# Binding a PTS sugar transporter subunit IIA with a helical minibinder

A binder at this site has to cover exposed hydrocarbon while accommodating the charged and polar groups around it. The target, the PTS sugar transporter subunit IIA of Limosilactobacillus, presents a helix bearing methionine, valine and phenylalanine beside a patch of strands, with arginines, glutamines and lysines nearby.

Target sequence: MKIHVSWEQYETDEQEVLLFQLADSLQKARVIVNKKSFVYEVIKREQMASTIIASNLAIPHIRSIDVLQPRIEVVKLSAPLKDWEGHQGINRLVFALVPLKMSANDQRECMQFFVNLGKCEVLNLFSRGSQKDLKDYLRGRGDSNNGSNGC

Starting binder, 63 residues: MTFGEKLKDDVKNFSLKSLQMVLMIFEDLFQGIDNKENAEVVDAFKADLRKRTKKKEKEEAAQ

Predicted starting complex, target first:
């Protein structure tokens, strides 16, 4: 499963602009098929129940036929969104995109990623950490591949 | 230690909110899990959440 970091790559404070810019990037990377479907599905899921886990951090996630490969996109914005489904102050997002079918190993990697994110130190890293510390954390997890740092 | 045992150990000290969020993500992304070991992890998290929720309800009722 691929984890990608978009650090201050999207210069907007508007939810719809951000989502379409991200959709463009994901489509070019062959992660999603249809940009409009992606944006609709993310907003629809956020409207069902909040995914805000820290004051500035949301975890938008979808499982969709339009997703071609599992992807986690870690986004840090230079300025908070004016509005994220009724909430102010969101400037960090972790998007999780999964296809309808994925390997048992990709499921385990995704499960381990979100369990780790629930740990206080990791949540603090994703909500307030530097780009360097975040990338070092993600590189360290990639180096082990079998979650040895979770002991 | 199996993958499932490792994850169960990892969540031991989660807040109720963190466990609820992780379980919500698992249910949304992995509906209809075919892999038995991974499905057992989700079921174990559901049982843990129910146990913690009952404990909190008892504590609030006793105040």
């Amino acid at each position: 499963m691929k984890i990608h970091v978009s650090w201050e790559q999207y210069e907007t404070d508007e939810q719809e602009v951000l989502l379409f810019q991200l959709a463009d990037s994901l489509q070019k990377a062959r992660v999603i098929v249809n940009k409009k479907s992606f944006v609709y599905e993310v907003i629809k899921r956020e409207q069902m129940a909040s995914t805000i886990i820290a004051s500035n951090l949301a975890i938008p996630h979808i499982r969709s036929i339009d997703v071609l490969q599992p992807r986690i996109e870690v986004v840090k914005l230079s300025a908070p969104l004016k509005d994220w489904e009724g909430h102010q102050g969101i400037n960090r997002l972790v998007f999780a995109l999964v296809p309808l079918k994925m390997s048992a190993n990709d499921q385990r990697e995704c499960m381990q990623f979100f369990v780790n994110l629930g740990k206080c130190e990791v949540l603090n890293l994703f909500s307030r950490g530097s780009q360097k510390d975040l990338k070092d954390y993600l590189r360290g997890r990639g180096d082990s591949n079998n979650g040895s740092n979770g002991c | 230690m199996t993958f499932g045992e490792k994850l169960k150990d990892d969540v031991k000290n989660f807040s109720l909110k963190s466990l609820q969020m992780v379980l919500m993500i698992f249910e949304d992304l992995f509906q209809g899990i075919d892999n038995k070991e991974n499905a057992e992890v989700v079921d174990a998290f559901k049982a843990d959440l129910r146990k913690r929720t009952k404990k909190k309800e008892k504590e609030e009722a006793a105040q």

All structures and changes in binding described here were computed, and none was confirmed by measurement. A script chose the mutations, each round modifying the best binder so far, called the reference.

## Round 1: M24F + F30L + I33N

Met24, in the binder's second helix, lay against target Thr51. In the following loop, Phe30 covered target Met102, Gln107, Cys110 and Met111, while Ile33 grazed Gln107 and Met111. With these mutations, the modelled association seemed to improve, and the variant became the reference.

Phe24 reached target Arg45, Ala49 and His61, and Leu30 retained Gln107 and Met111. Asn33 hydrogen-bonded to Gln107 and the Met102 backbone. Satisfying those polar groups may have helped, although no mutation was tested alone.

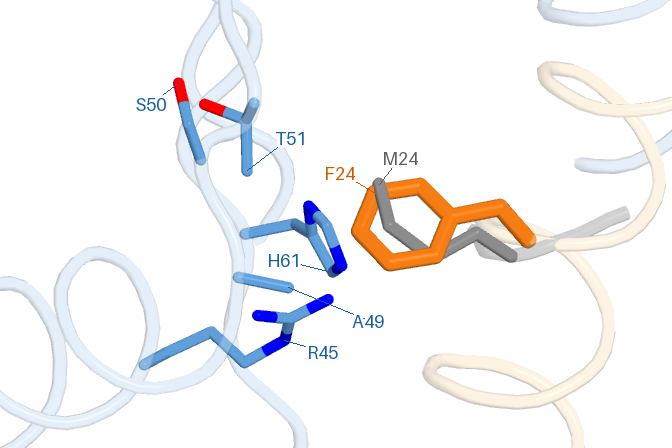
M24F near target Arg45, Ala49, Thr51 and His61, with the old side chain gray, the new one orange and target residues blue. Only one of the repeated predictions is pictured each time, with dashes for its possible hydrogen bonds; only those that persist from model to model count as bonds in the text.

## Round 2: K6R + F14A + F45M

The binder's Lys6 brushed target Gln112, its loop residue Phe14 lay across Val115, Gly118, Lys119 and Gly150, and Phe45, in its third helix, touched Val115. Given these mutations, the variant was expected to fall short of the reference.

Arg6 stayed peripheral, Ala14 made no lasting contact, and Met45 scarcely reached the target. Removing aromatic cover around target Val115 was the likely cost.

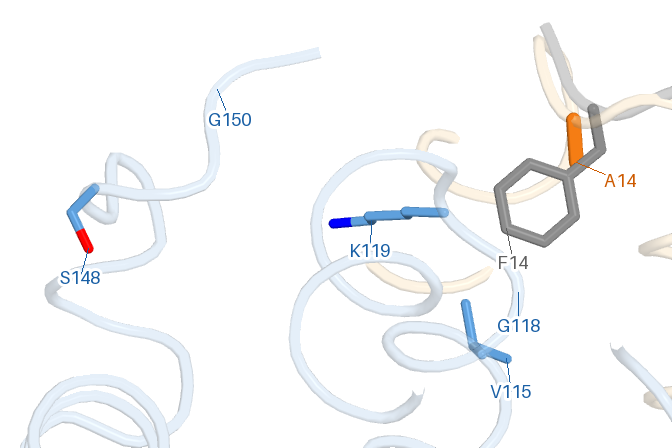
F14A near target Val115, Gly118, Lys119 and Gly150.

## Round 3: M21N + V22Q + L29I

Along the binder's second helix, Met21 touched target Ile59, Val22 touched Val115, and Leu29 met His61, Val98 and Cys110. On this prediction, the mutations would make binding much weaker.

Asn21 only skimmed target Ile53. Gln22 hydrogen-bonded to the Phe114 backbone, and Ile29 traded Cys110 for Phe114. Desolvating amides against a nonpolar surface probably cost more than that bond returned.

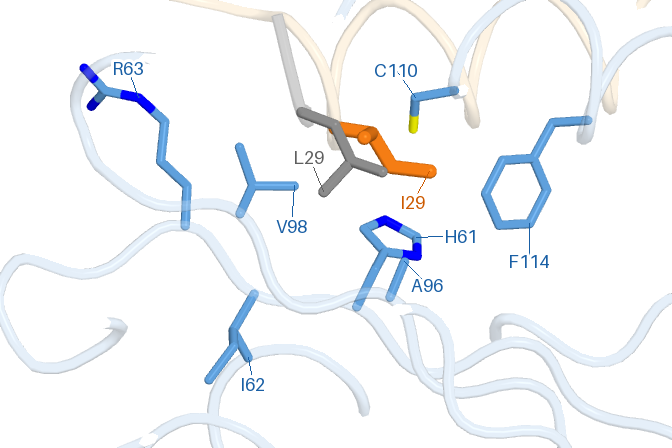
L29I near target His61, Val98, Cys110 and Phe114.

## Round 4: F14M + L30R + Q31N

Binder Phe14 spanned target Val115 to Lys119, Leu30 met Gln107 and Met111, and Gln31 leaned on Arg63, bonding to it through its own backbone. The result was a large loss of predicted affinity.

Met14 retained only target Val115 and Gly118, Arg30 found no stable partner, and Asn31 kept the backbone bond. Reduced nonpolar coverage in both binder loops was a plausible cause.

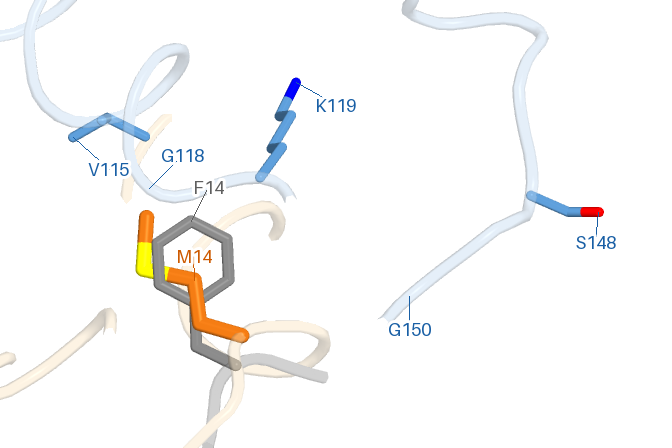
F14M near target Val115, Gly118, Lys119 and Gly150.

## Round 5: D9E + L30W + Q31L

Asp9, in the binder's first helix, had no persistent contact; Leu30 faced target Gln107 and Met111, and Gln31 faced Arg63. With these mutations, the modelled association seemed to hold, and the reference stayed.

Glu9 remained unengaged, but the loop rearranged. Trp30 turned toward target Arg63 while Leu31 covered Met102, Cys110 and Met111. Apparently either position could supply hydrocarbon to that patch.

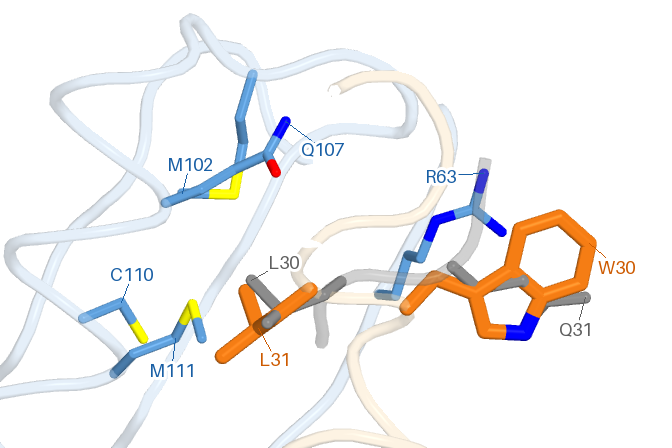
Q31L and L30W near target Arg63, Met102, Cys110 and Met111, with the old binder superposed on the new pose.

## Round 6: K6R + S18D + F26I

Binder Lys6 grazed target Gln112, and Ser18 skirted Gly118, Gly150 and Cys151. Phe26, in the second helix, rested on Met111 and Val115. The variant was expected to roughly equal the reference in binding and was not retained.

Arg6 and Asp18 stayed marginal, while Ile26 contacted target Met111 and Phe114, perhaps preserving enough nonpolar burial. Binder Ser15 lost its hydrogen bond to the target's Cys151 backbone, suggesting that this bond was dispensable.

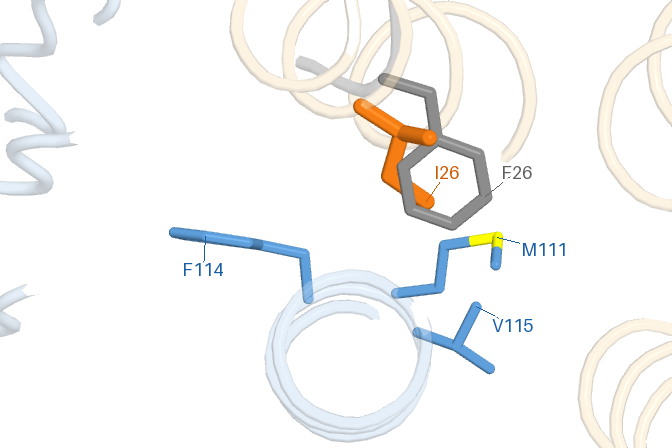
F26I near target Met111, Phe114 and Val115.

## Round 7: F3M + F14Y + D28N

Phe3, in the binder's first helix, lay against target Arg108 and Met111, and Phe14 covered Val115 to Lys119. Asp28, in the second helix, paired with Arg45 and hydrogen-bonded to His61. On this prediction, binding would be far weaker.

Met3 lost target Met111, and Tyr14 hydrogen-bonded to the Val115 backbone but lost Gly150. Asn28 kept His61 but, being neutral, could not sustain the salt bridge. Any of these could have contributed.

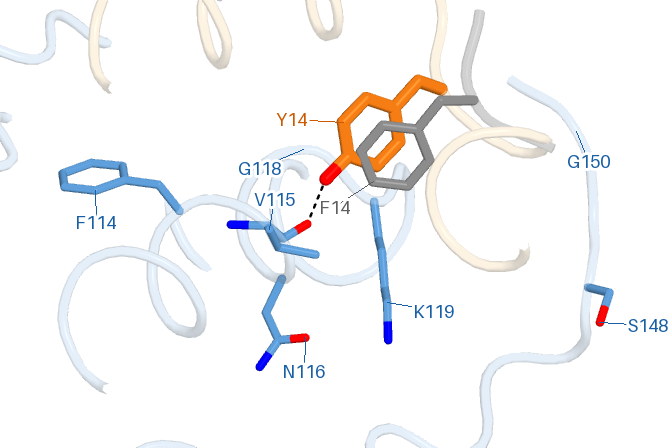
F14Y near target Val115, Gly118, Lys119 and Gly150.

## Round 8: D9N + S15W + S18I

Binder Asp9 was unengaged, Ser15 hydrogen-bonded to the target's Cys151 backbone, and Ser18 sat lightly beside Gly118, Gly150 and Cys151. Predicted affinity fell sharply.

The variant could not be placed reliably, so its contacts offered no explanation. Bulky replacements for the serines may have crowded the target's C-terminal tail.

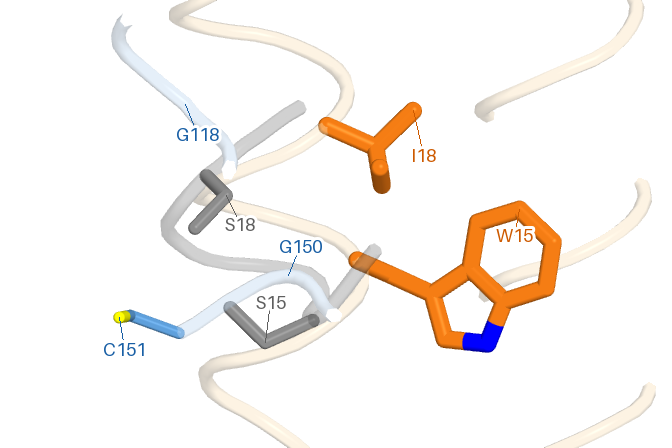
S15W and S18I near target Gly118, Gly150 and Cys151, with the variant superposed on the earlier pose.

## Round 9: F24M + Q31D + N35D

Binder Phe24 touched target Arg45, Ala49 and His61, while loop residues Gln31 and Asn35 met Arg63 and Ala104, respectively. With these mutations, the modelled association seemed unchanged, leaving the reference in place.

Met24 settled against target Thr51, Ile59 and His61, Asp31 preserved the backbone bond, and Asp35 paired with Arg108. That salt bridge brought no evident net gain, perhaps because water competes well for charges at the rim.

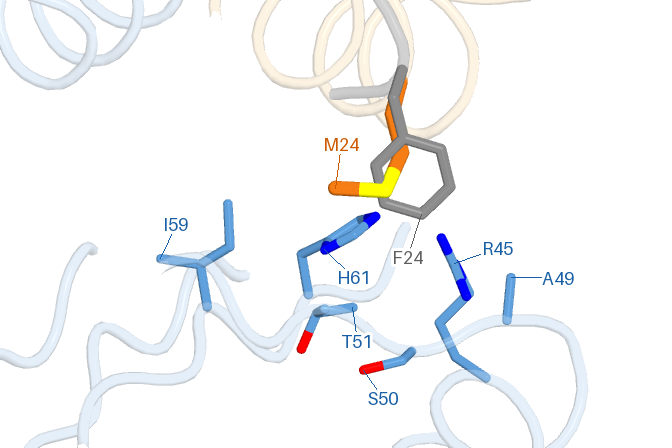
F24M near target Arg45, Thr51, Ile59 and His61.

## Round 10: D10E + F24M + N33L

Asp10, in the binder's first helix, hydrogen-bonded to target Gln112, touched Val115 and paired with Lys119. Phe24 faced Arg45, Ala49 and His61, and Asn33 bonded to Met102 and Gln107. Given these mutations, the variant was expected to surpass the reference in binding, and it took over that role.

Glu10 kept the polar links to target Gln112 and Lys119, Met24 met Thr51, Ile59 and His61, and Leu33 rested against Gln107 without hydrogen bonds. Binder Ser18 also gained a bond to the target's Gly118 backbone. The longer acid may have suited the spacing better, but its contribution was not isolated.

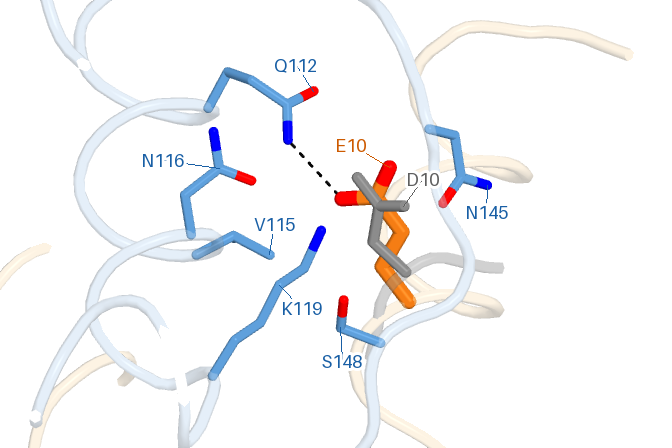
D10E near target Gln112, Val115 and Lys119.

## Round 11: F3I + M24N + F26Y

Binder Phe3 contacted target Arg108 and Met111; Met24 contacted Thr51, Ile59 and His61; and Phe26 contacted Met111 and Val115. On this prediction, the mutations would weaken binding greatly.

Ile3 disengaged, Asn24 merely brushed target His61, and Tyr26 kept only Met111. Binder Glu10 also lost its bond to Gln112. Shorter side chains at 3 and 24 probably left nonpolar surface uncovered.

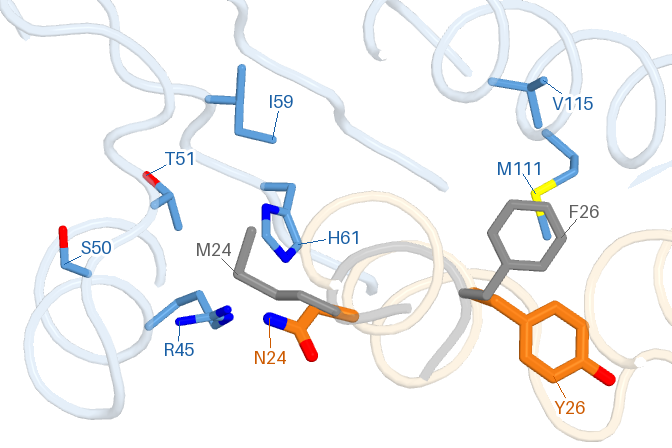
M24N and F26Y near target Thr51, Ile59, His61, Met111 and Val115.

## Round 12: E10D + L33M + F45W

Binder Glu10 linked target Gln112 and Lys119, Leu33 touched Gln107, and Phe45 touched Val115. The variant showed a large drop in predicted affinity.

Asp10 kept the salt bridge but missed target Gln112. Met33 added Arg63, Lys101 and Met102, and Trp45 added Met111, while binder Phe3 lost Met111. The tryptophan may have disturbed its neighbours, but the contacts did not clearly explain so large a decline.

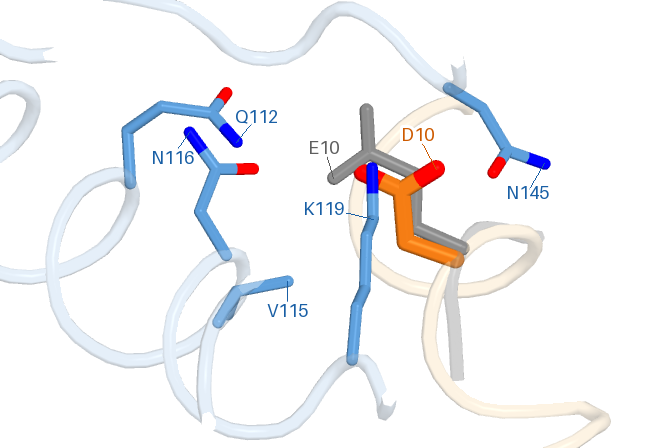
E10D near target Gln112, Val115 and Lys119.

## Round 13: L29R + Q31F + G32S

Binder Leu29 nestled against target His61, Ile62, Arg63 and Val98. Gln31 bonded to Arg63 through its backbone, and Gly32 grazed the same residue. With these mutations, the modelled association seemed to deteriorate severely.

Arg29 withdrew, barely reaching target Arg63, and binder Leu30 moved into its place. Phe31 covered target Met102, Cys110 and Met111, while Ser32 stayed marginal. The largely nonpolar strand surface probably disfavored a charge, forcing a costly rearrangement.

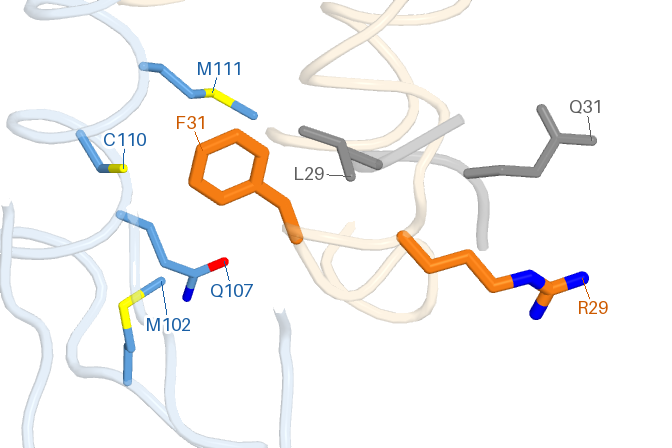
L29R and Q31F with target Met102, Gln107, Cys110 and Met111, the old binder superposed on the new pose.

## Round 14: N13E + F14W + N35A

In the binder's loops, Asn13 skimmed target Asn149 and Gly150, Phe14 covered Val115, Gly118, Lys119 and Gly150, and Asn35 met Ala104. The variant was expected to bind far less well than the reference.

Trp14 retained the ring's partners and added target Asn149, Glu13 remained peripheral, and Ala35 loosened from Ala104. Binder Glu10 lay less closely against Lys119. These modest changes left the size of the loss unexplained.

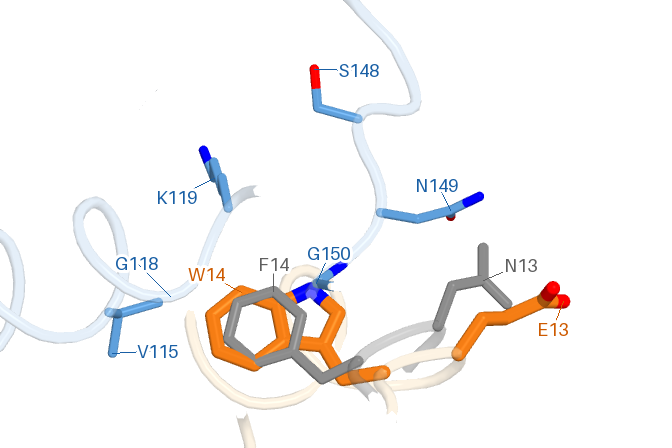
F14W and N13E near target Val115, Lys119, Asn149 and Gly150.

## Round 15: L7W + M24S + F45M

Leu7, in the binder's first helix, touched target Met111 and Val115, Met24 covered Thr51, Ile59 and His61, and Phe45 met Val115. On this prediction, binding would be much weaker.

Neither Trp7 nor Met45 held a contact, and Ser24 only grazed target Arg45 and His61. Hydrophobicity without the matching shape seemed insufficient at 7, and serine was probably too short at 24.

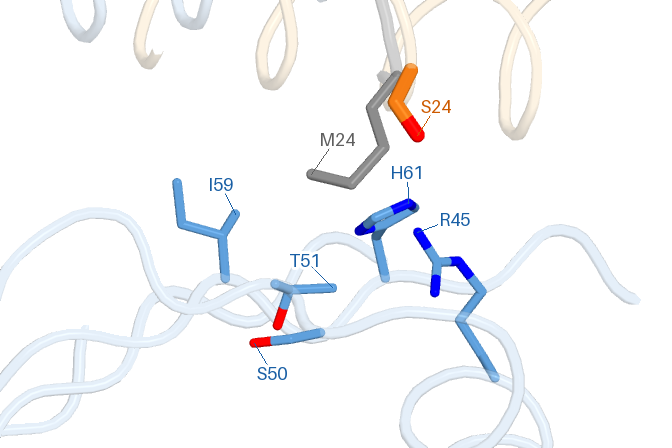
M24S near target Arg45, Thr51, Ile59 and His61.

## Round 16: E10K + F26M + L29K

Binder Glu10 engaged target Gln112 and Lys119, Phe26 covered Met111 and Val115, and Leu29 sat on the strands around His61 and Val98. A steep loss of predicted affinity followed.

Lys10 touched target Val115 and Lys119 but forfeited the polar links, Met26 lost Val115, and Lys29 remained against His61 and Val98. Like charges side by side and a partly buried amine were both plausible penalties.

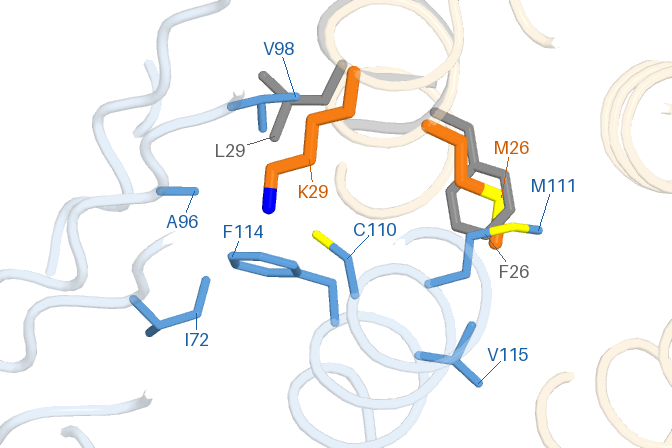
L29K and F26M near target Val98, Met111, Phe114 and Val115.

## Round 17: L7K + F26I + V42M

Binder Leu7 and Phe26 both contacted target Met111 and Val115, while Val42, in the third helix, touched Met111. With these mutations, the modelled association seemed to worsen greatly.

The pose shifted. Lys7 disengaged, Ile26 met target Met111 and Phe114, Met42 kept Met111, and binder Phe3 lost its hold. Since F26I was tolerated in round 6, suspicion fell more on the charge at 7 or the bulk at 42.

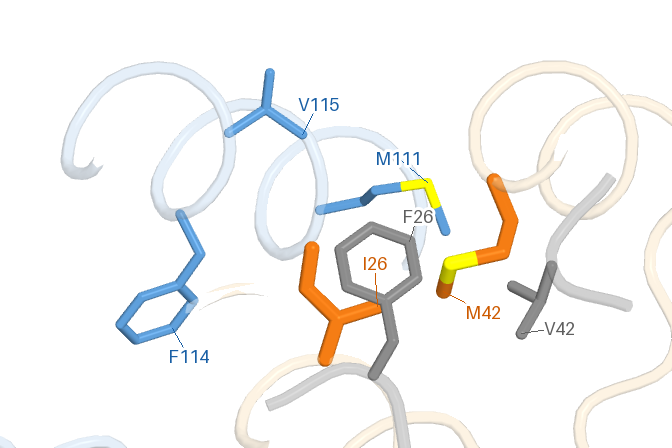
F26I and V42M near target Met111, Phe114 and Val115.

## Round 18: F3V + L7M + N38D

Binder Phe3 and Leu7 together covered target Arg108, Met111 and Val115. Asn38, in the third helix, hydrogen-bonded to Gln107, Arg108 and the Ala104 backbone. Given these mutations, the variant was expected to fall far short of the reference in binding.

Val3 lost contact, Met7 scarcely reached target Val115, and binder Glu10 lost Gln112 and Lys119. Asp38 paired with Arg108 but gave up the bonds to Ala104 and Gln107. The new salt bridge apparently could not offset these losses and a loosened first helix.

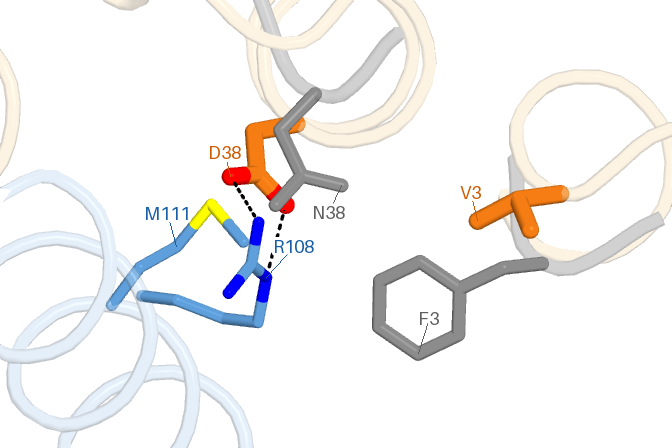
N38D and F3V near target Arg108 and Met111, with the old binder superposed on the new pose.

## The resulting binder

The round 10 variant was best overall, with a confidently modelled interface and stronger predicted binding than the start. It carried D10E + F30L + I33L, position 24 having returned to methionine.

Final sequence: MTFGEKLKDEVKNFSLKSLQMVLMIFEDLLQGLDNKENAEVVDAFKADLRKRTKKKEKEEAAQ

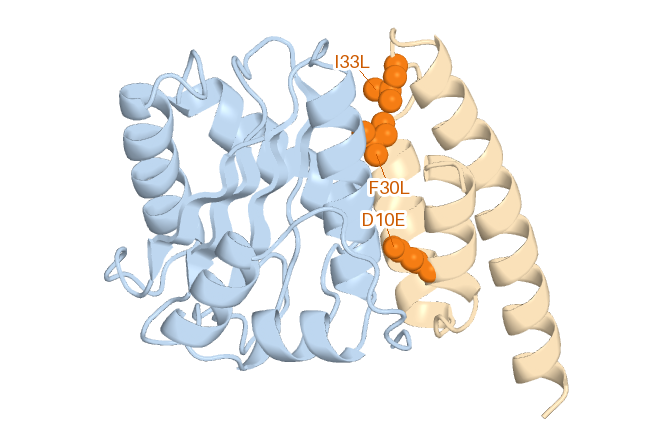
The final complex, with the target pale blue, the binder pale orange and side chains differing from the start as orange spheres.

## What this target wants

The predictions favored nonpolar cover over target Met111 and Val115, supplied by binder Phe3, Leu7, Phe14, Val22, Phe26, Val42 and Phe45. Every variant altering 3, 7, 14 or 45 fared worse, although always with other mutations present. Across the target's strands and adjoining loop, they favored the binder's Met21, Ile25 and Leu29, with methionine or phenylalanine at 24. A hydrophobe at 30 or 31 served the patch around target Cys110.

At the rim, the favored binder offered an acid at 10 for target Lys119, Asp28 for Arg45 and His61, and Asn38 for Ala104, Gln107 and Arg108. The predictions argued against positive charge at binder positions 7, 10, 29 and 30, short polar side chains at 21 and 24, and bulk at 15 and 18. Extra salt bridges or larger rings did not by themselves signal better predicted binding.